# Editing a minibinder against a predicted acyltransferase

The starting design is a 63-residue helical minibinder that rests its first and third helices against a largely helical patch of a predicted acyltransferase from Actinomycetes. Every structure and outcome here comes from computer prediction, with no laboratory measurement of binding.

Target sequence, possibly one domain of the protein: MPDPATMPDPAPVSGFEAAPVSPHGADGPVLRHAALAEIDPRTVYLLAMLRQDVFTLEQHATDADLDGRELEAGTTLLWLEVPGPLAARAGLAGEPVAQLRVLREADGTVRIGRVAVRADHRRAGYGRRLMQASLDHVTAALPGADVHIDAQAHLEQWYASMGFETVSGLFLEAGIEHVAMVRRARS

Starting design: MSEEDESDSYEENADFFFELYEKLETMSNEEIEEILEELRDSEDPGMQIIYFVVYLYLKQRLQ

The two are predicted to dock like this:
């Protein structure tokens, strides 16, 4: 298997948890979740493009984004989608604007990583909205599972505000400082 | 090269993929495997994504 996720978390933006926004038009963003094999290949392409734009082009991550873990049977992808020009070109109803992946580890824990928000949709609270929806999904599907992340150090307080606790010192991943954090299931 | 030049390349890769995707239903498994062979060694990040997605399409089709 490839090494565990060595990817940086999404780039922070000022006002990432800004005031709630109204739905876009009448519909607003739609939450999707699926195993990779169940996702339309055109949507898979758009998800991969979004991660490449954020991690490779914007953040200059030094490691390959596609590490093979999307192919694991227990992996779930979650994303928010809206109507837009990429969806129209692809013949799809929506295109992703925020995403993450949920990995199931052999020890029964869950790992969230690859959290990305498309640059033109930042400051709408989508990162927090998606993370909260993902934690709710994990609680419903795997009620006893602790959730692990390797957070970029500058996002530590953002994750802490959602119930994560730091459990390591600083370490480097893809050239960026990280801390390991855990959100425990229940006492 | 500027980031705008790389962004233009990604837009061209997206157009290429969506056109290819429309044709995949009419291709044989062997024709799709030939496309994968042509893309396998690409060092262009956009083509690597296309390779990955075409690979997944073929796997889904073989199920």
């Amino acid at each position: 298997m490839p090494d565990p996720a060595t990817m940086p978390d999404p780039a922070p933006v000022s006002g990432f948890e800004a005031a709630p926004v109204s739905p876009h038009g009448a519909d607003g963003p739609v939450l999707r979740h699926a195993a990779l094999a169940e996702i339309d290949p055109r949507t898979v392409y758009l998800l991969a493009m979004l991660r490449q734009d954020v991690f490779t082009l914007e953040q200059h991550a030094t490691d390959a984004d596609l590490d093979g873990r999307e192919l694991e049977a227990g992996t779930t992808l979650l994303w928010l989608e809206v109507p837009g020009p990429l969806a129209a070109r692809a013949g799809l109803a929506g295109e992703p604007v925020a995403q993450l992946r949920v990995l199931r580890e052999a020890d029964g824990t869950v790992r969230i990583g690859r959290v990305a928000v498309r640059a033109d949709h930042r400051r709408a609270g989508y990162g927090r909205r998606l993370m909260q929806a993902s934690l709710d999904h994990v609680t419903a599907a795997l009620p006893g599972a602790d959730v692990h992340i390797d957070a970029q150090a500058h996002l530590e307080q953002w994750y802490a505000s959602m119930g994560f606790e730091t459990v390591s010192g600083l370490f480097l991943e893809a050239g960026i400082e990280h801390v390991a954090m855990v959100r425990r299931a229940r006492s | 090269m500027s980031e705008e030049d790389e962004s233009d390349s990604y837009e061209e890769n997206a157009d290429f993929f969506f056109e290819l995707y429309e044709k995949l239903e009419t291709m044989s498994n062997e024709e799709i495997e030939e496309i994968l062979e042509e893309l396998r060694d690409s060092e262009d990040p956009g083509m690597q994504i296309i390779y990955f997605v075409v690979y997944l399409y073929l796997k889904q089709r073989l199920q």

From the binder's helix 1, Ala14, Phe17 and Phe18 gather around target Tyr45, while Tyr21 meets target Pro41 and Arg42. From helix 3, Ile49, Ile50 and Val53 also contact that tyrosine, and Phe52 and Leu56 cover target Leu36 and Val44. Each round edits the binder and compares the result with the parent sequence, the highest-ranked design up to that point.

## Round 1: p.Asn13Trp/p.Gln60Met

Q: Binder Asn13 grazes target Tyr45, and binder Gln60 hydrogen-bonds to the backbone of target Ala37. What happens when they become tryptophan and methionine?

A: Computed binding goes down sharply, and the model cannot place the binder reliably. Methionine cannot donate glutamine's hydrogen bond, and tryptophan may be too bulky, but either edit could be responsible.

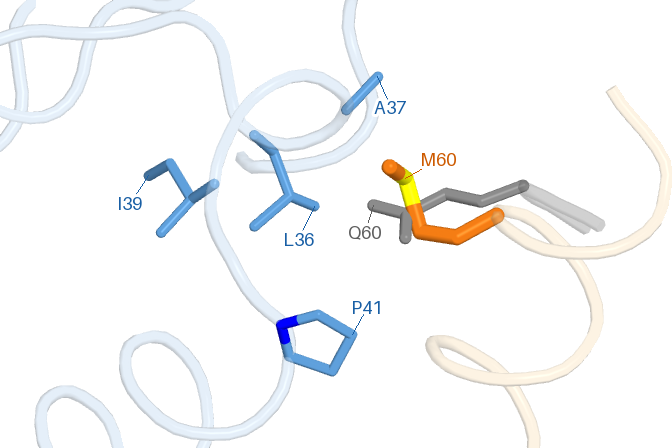
Close-up of p.Gln60Met laid onto the parent's pose, with the old side chain gray, the new one orange, and target Leu36, Ala37, Ile39 and Pro41 blue. Throughout, dashed lines are the polar contacts of just the one model drawn; only those that persist from model to model count as bonds in the text.

## Round 2: p.Glu6Leu/p.Phe17His

Q: Binder Glu6 brushes target Leu57, while binder Phe17 lies against target Arg42 and Tyr45. Can leucine and histidine take over?

A: The variant ranks far lower, with no dependable pose. Histidine's smaller, more polar ring may cover Tyr45 poorly, though the leucine could also be at fault.

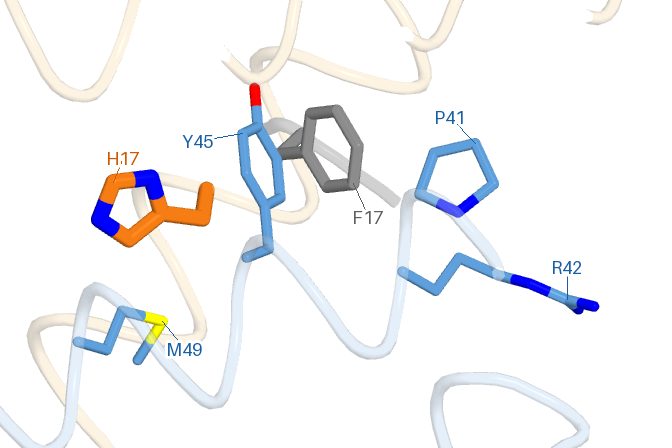
Close-up of p.Phe17His with target Pro41, Arg42, Tyr45 and Met49.

## Round 3: p.Glu11Asp/p.Tyr57Trp

Q: Binder Glu11 just reaches target Arg89, and binder Tyr57 rests on target Pro41. How do a shorter acid and a larger ring fare?

A: Together they are predicted to diminish binding greatly, leaving the placement uncertain. Aspartate favors helices less than glutamate does, and tryptophan may crowd the proline; the two effects cannot be separated.

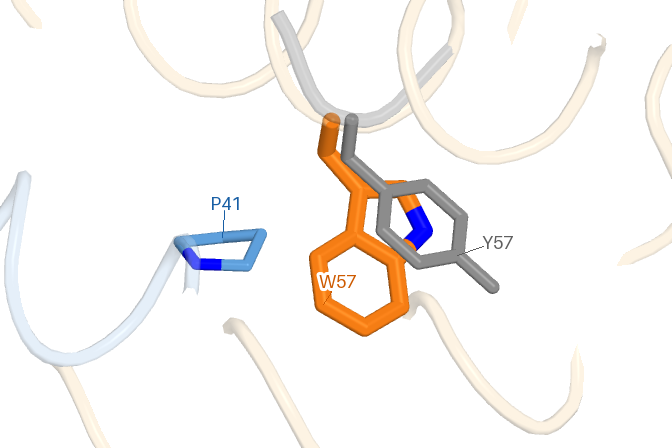
Close-up of p.Tyr57Trp laid onto the parent's pose, with target Pro41.

## Round 4: p.Tyr10Arg

Q: Binder Tyr10 hydrogen-bonds to target Gln52 and leans against both it and target Leu57. What does arginine do here?

A: It is predicted to boost binding, and this variant becomes the parent sequence. Arg10 lies along target Met49 and forms a salt bridge with target Asp53. The charge pairing probably outweighs the lost tyrosine contacts and a loosening of binder Tyr57 from target Pro41.

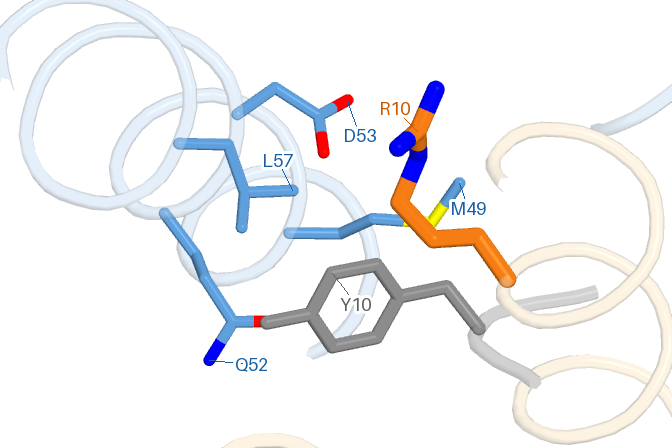
Close-up of p.Tyr10Arg with target Met49, Gln52, Asp53 and Leu57.

## Round 5: p.Tyr57Arg

Q: Binder Tyr57 now only skims target Pro41. Does replacing it with arginine matter?

A: Computed binding goes down, so tyrosine stays. Arginine skims the same proline, and the contacts do not explain the difference.

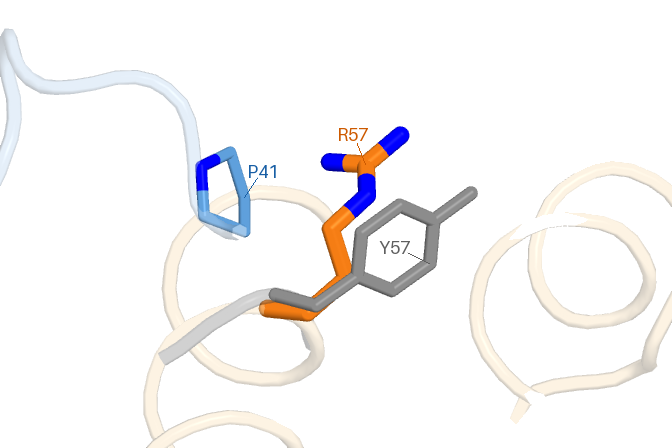
Close-up of p.Tyr57Arg with target Pro41.

## Round 6: p.Tyr21His/p.Ile49Gln

Q: Binder Tyr21 covers target Pro41 and Arg42, and binder Ile49 nestles among target Tyr45, Ala48 and Gln52. What follows from histidine and glutamine in their places?

A: This design is predicted to bind far worse, and its position is unresolved. Both edits reduce nonpolar surface at the interface, a plausible cost that cannot be assigned to either alone.

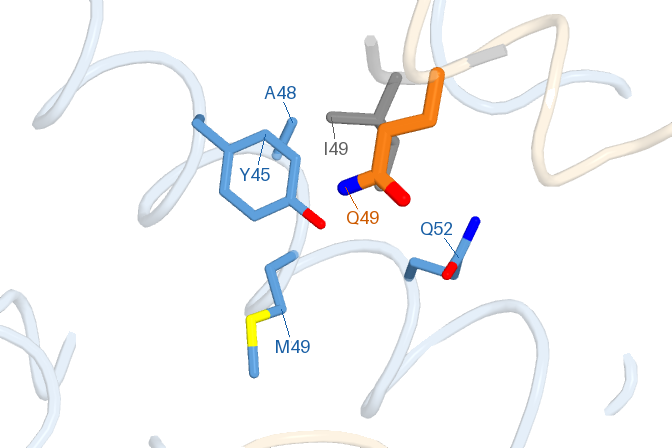
Close-up of p.Ile49Gln laid onto the parent's pose, with target Tyr45, Ala48, Met49 and Gln52.

## Round 7: p.Ile49Leu

Q: Can leucine, an isomer of isoleucine, stand in for binder Ile49 against target Tyr45, Ala48 and Gln52?

A: The variant ranks lower and is set aside. Leucine keeps those neighbors and adds target Met49, so lost contacts are not the explanation. Isoleucine's branch near the backbone may simply fit better.

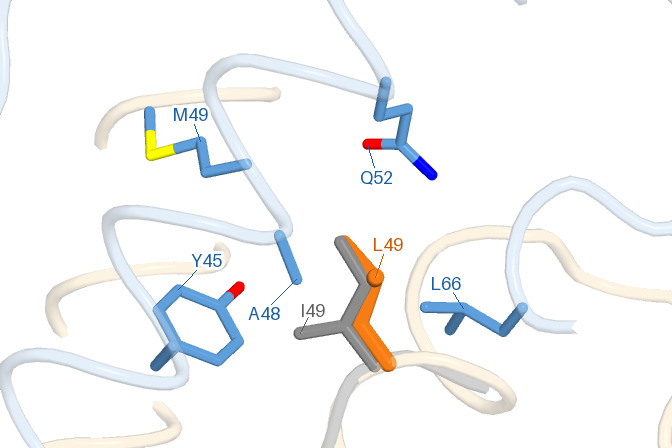
Close-up of p.Ile49Leu with target Tyr45, Ala48, Met49, Gln52 and Leu66.

## Round 8: p.Glu3Ala

Q: Binder Glu3, near the start of helix 1, has no persistent partner on the target. What does trimming it to alanine change?

A: Computed binding holds about level, and the parent sequence is retained. Alanine finds no lasting partner either, suggesting that this side chain contributes little.

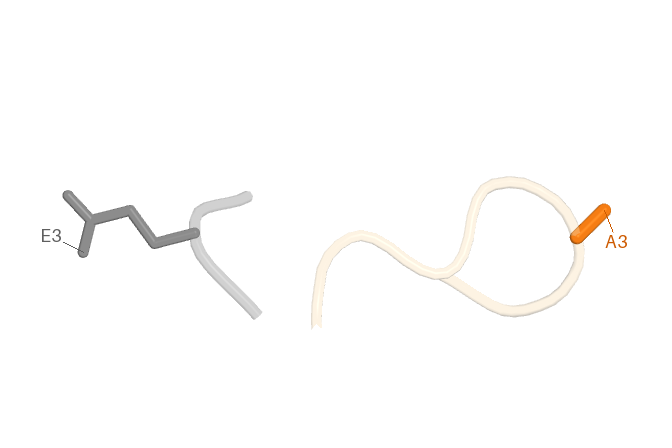
Close-up of p.Glu3Ala with the old binder laid onto the new pose and no target residue near enough to draw.

## Round 9: p.Phe18Lys

Q: Binder Phe18 sits among target Arg42, Leu46, Arg89 and Ala90. How does lysine suit these surroundings?

A: It is predicted to diminish binding severely, and no trustworthy pose emerges. The likely reason is that a ring suited to nonpolar surfaces gives way to a positive charge between target arginines.

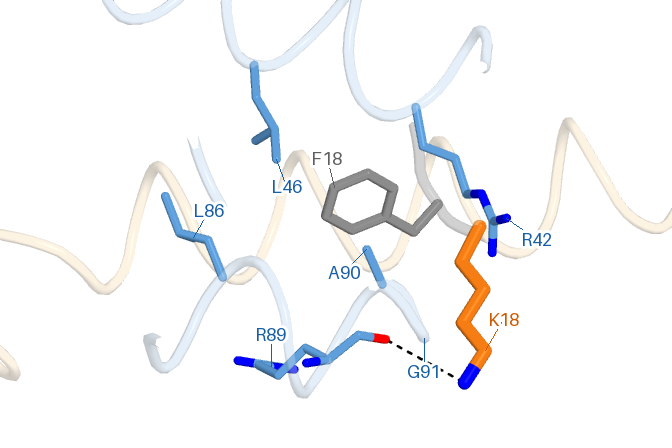
Close-up of p.Phe18Lys with target Arg42, Leu46, Leu86, Arg89, Ala90 and Gly91.

## Round 10: p.Arg10Pro/p.Asn13Ser

Q: Binder Arg10 contacts target Met49 and pairs with target Asp53, while binder Asn13 lightly meets target Tyr45. What comes of proline and serine?

A: The pair ranks far lower, and the docking becomes unreliable. Proline cannot form the salt bridge and may disrupt helix 1, although serine's share is unknown.

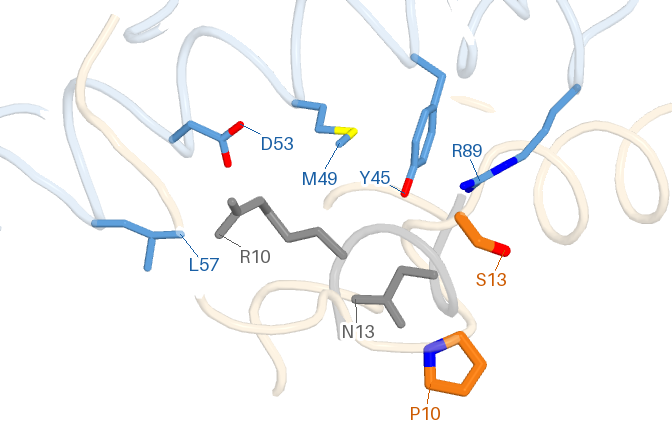
Close-up of p.Arg10Pro/p.Asn13Ser laid onto the parent's pose, with target Tyr45, Met49, Asp53, Leu57 and Arg89.

## Round 11: p.Glu3Asp/p.Asp15Phe

Q: Binder Glu3 has no regular target contact, whereas binder Asp15 forms a salt bridge with target Arg89. What if they become aspartate and phenylalanine?

A: Computed binding goes up substantially, and both edits enter the parent sequence. Phe15 lies against target Leu86 and Arg89, while Asp3 has no stable partner. Elsewhere, binder Arg10 gains a hydrogen bond to target Gln52, and binder Leu56 leaves target Val44. Covering nonpolar surface may be worth more than an exposed salt bridge, though phenylalanine is not tested alone.

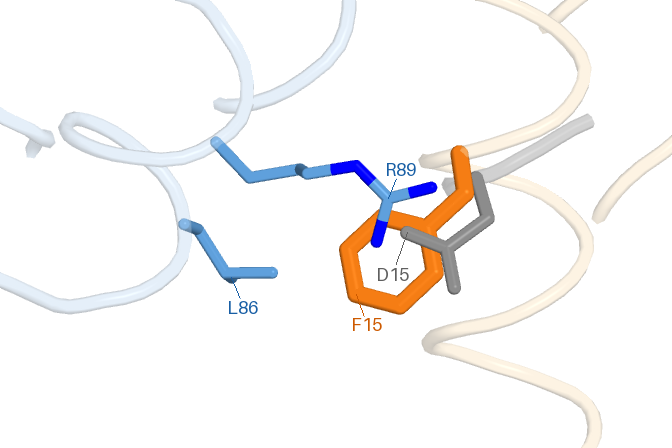
Close-up of p.Asp15Phe with target Leu86 and Arg89.

## Round 12: p.Leu56Val

Q: Binder Leu56 now touches target Leu36 and Leu71. What is the effect of the shorter valine?

A: The variant ranks about the same and is not adopted. Valine keeps Leu36 but loses Leu71, and binder Ile50 slips off target Tyr45. New hydrogen bonds from binder Gln60 to the backbone of target Leu36 and Ile39 may compensate.

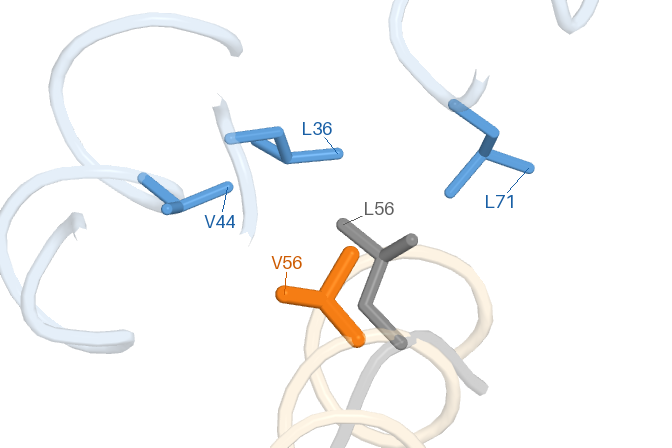
Close-up of p.Leu56Val with target Leu36, Val44 and Leu71.

## Round 13: p.Ala14Gln

Q: Binder Ala14 sits against target Tyr45 and hydrogen-bonds to it through the backbone. How does glutamine fare there?

A: The design is predicted to bind much worse, with no credible placement. Helix 1 approaches the target closely here, so a longer side chain probably lacks room.

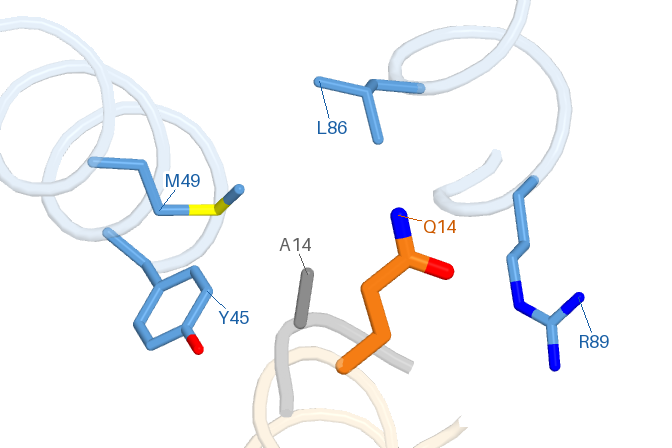
Close-up of p.Ala14Gln with target Tyr45, Met49, Leu86 and Arg89.

## Round 14: p.Asn13Arg/p.Leu56Val

Q: Binder Asn13 makes glancing contact with target Tyr45, and binder Leu56 meets target Leu36 and Leu71. What do arginine and valine do together?

A: They are predicted to boost binding, and both are carried forward. Arg13 lies along target Met49, hydrogen-bonds to target Gln52 and forms a salt bridge with target Asp53; Val56 keeps only target Leu36. Binder Arg10 gives up target Gln52, Asp53 and Leu57 to pair with target Asp120, despite lying against the like-charged target Arg118. Since valine alone is neutral in the same parent sequence, Arg13 probably supplies the gain, letting each binder arginine engage its own acid.

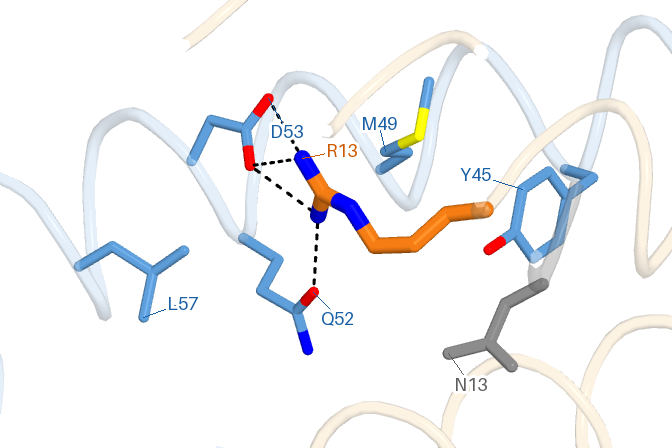
Close-up of p.Asn13Arg with target Tyr45, Met49, Gln52, Asp53 and Leu57.

## Round 15: p.Asp3Glu/p.Val53Tyr

Q: Binder Asp3 now brushes target Ala119, and binder Val53 fits among target Pro41, Val44 and Tyr45. What results from glutamate and tyrosine?

A: Computed binding goes down steeply, and the model settles on no convincing pose. Tyrosine probably overfills valine's space, though the edit at position 3 is not isolated.

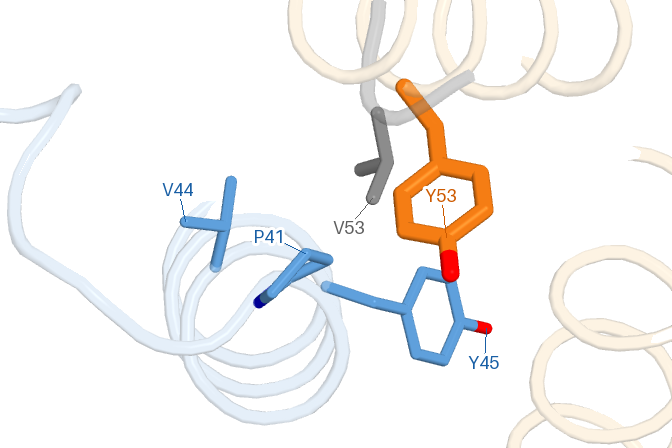
Close-up of p.Val53Tyr with target Pro41, Val44 and Tyr45.

## What this target wants from a binder

The best design comes from round 14 and carries p.Glu3Asp/p.Tyr10Arg/p.Asn13Arg/p.Asp15Phe/p.Leu56Val. It ranks far higher than the starting design, and its interface is predicted with confidence.

Final sequence: MSDEDESDSREERAFFFFELYEKLETMSNEEIEEILEELRDSEDPGMQIIYFVVYVYLKQRLQ

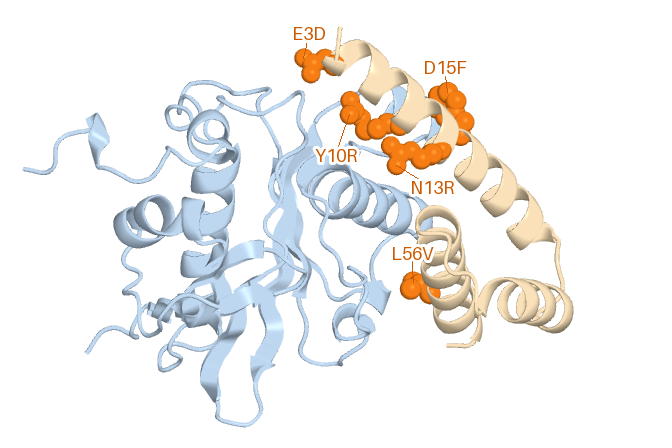
The final complex, with the target pale blue, the binder pale orange, and side chains that differ from the start as orange spheres.

The predictions favor a nonpolar core around target Pro41, Val44 and Tyr45, supplied by binder Phe17, Tyr21, Ile49 and Val53, with isoleucine preferred over leucine at position 49. Binder position 14 appears to need a small side chain, while aromatic rings at 15 and 18 suit the surface around target Leu86 and Arg89. Binder Phe52, never edited, covers the patch around target Leu36, where position 56 accepts leucine or valine.

At the edges, the predictions favor arginines at binder positions 10 and 13, facing target Asp120 and Asp53. The best design also keeps binder Tyr57 beside target Pro41 and binder Gln60 hydrogen-bonded to the target backbone.

The predictions argue against lysine at binder position 18, glutamine at 14 and arginine at 57. On the weaker evidence of paired edits, they also discourage proline in helix 1, a bulky ring at 53, and more polar replacements at 17, 21 and 49.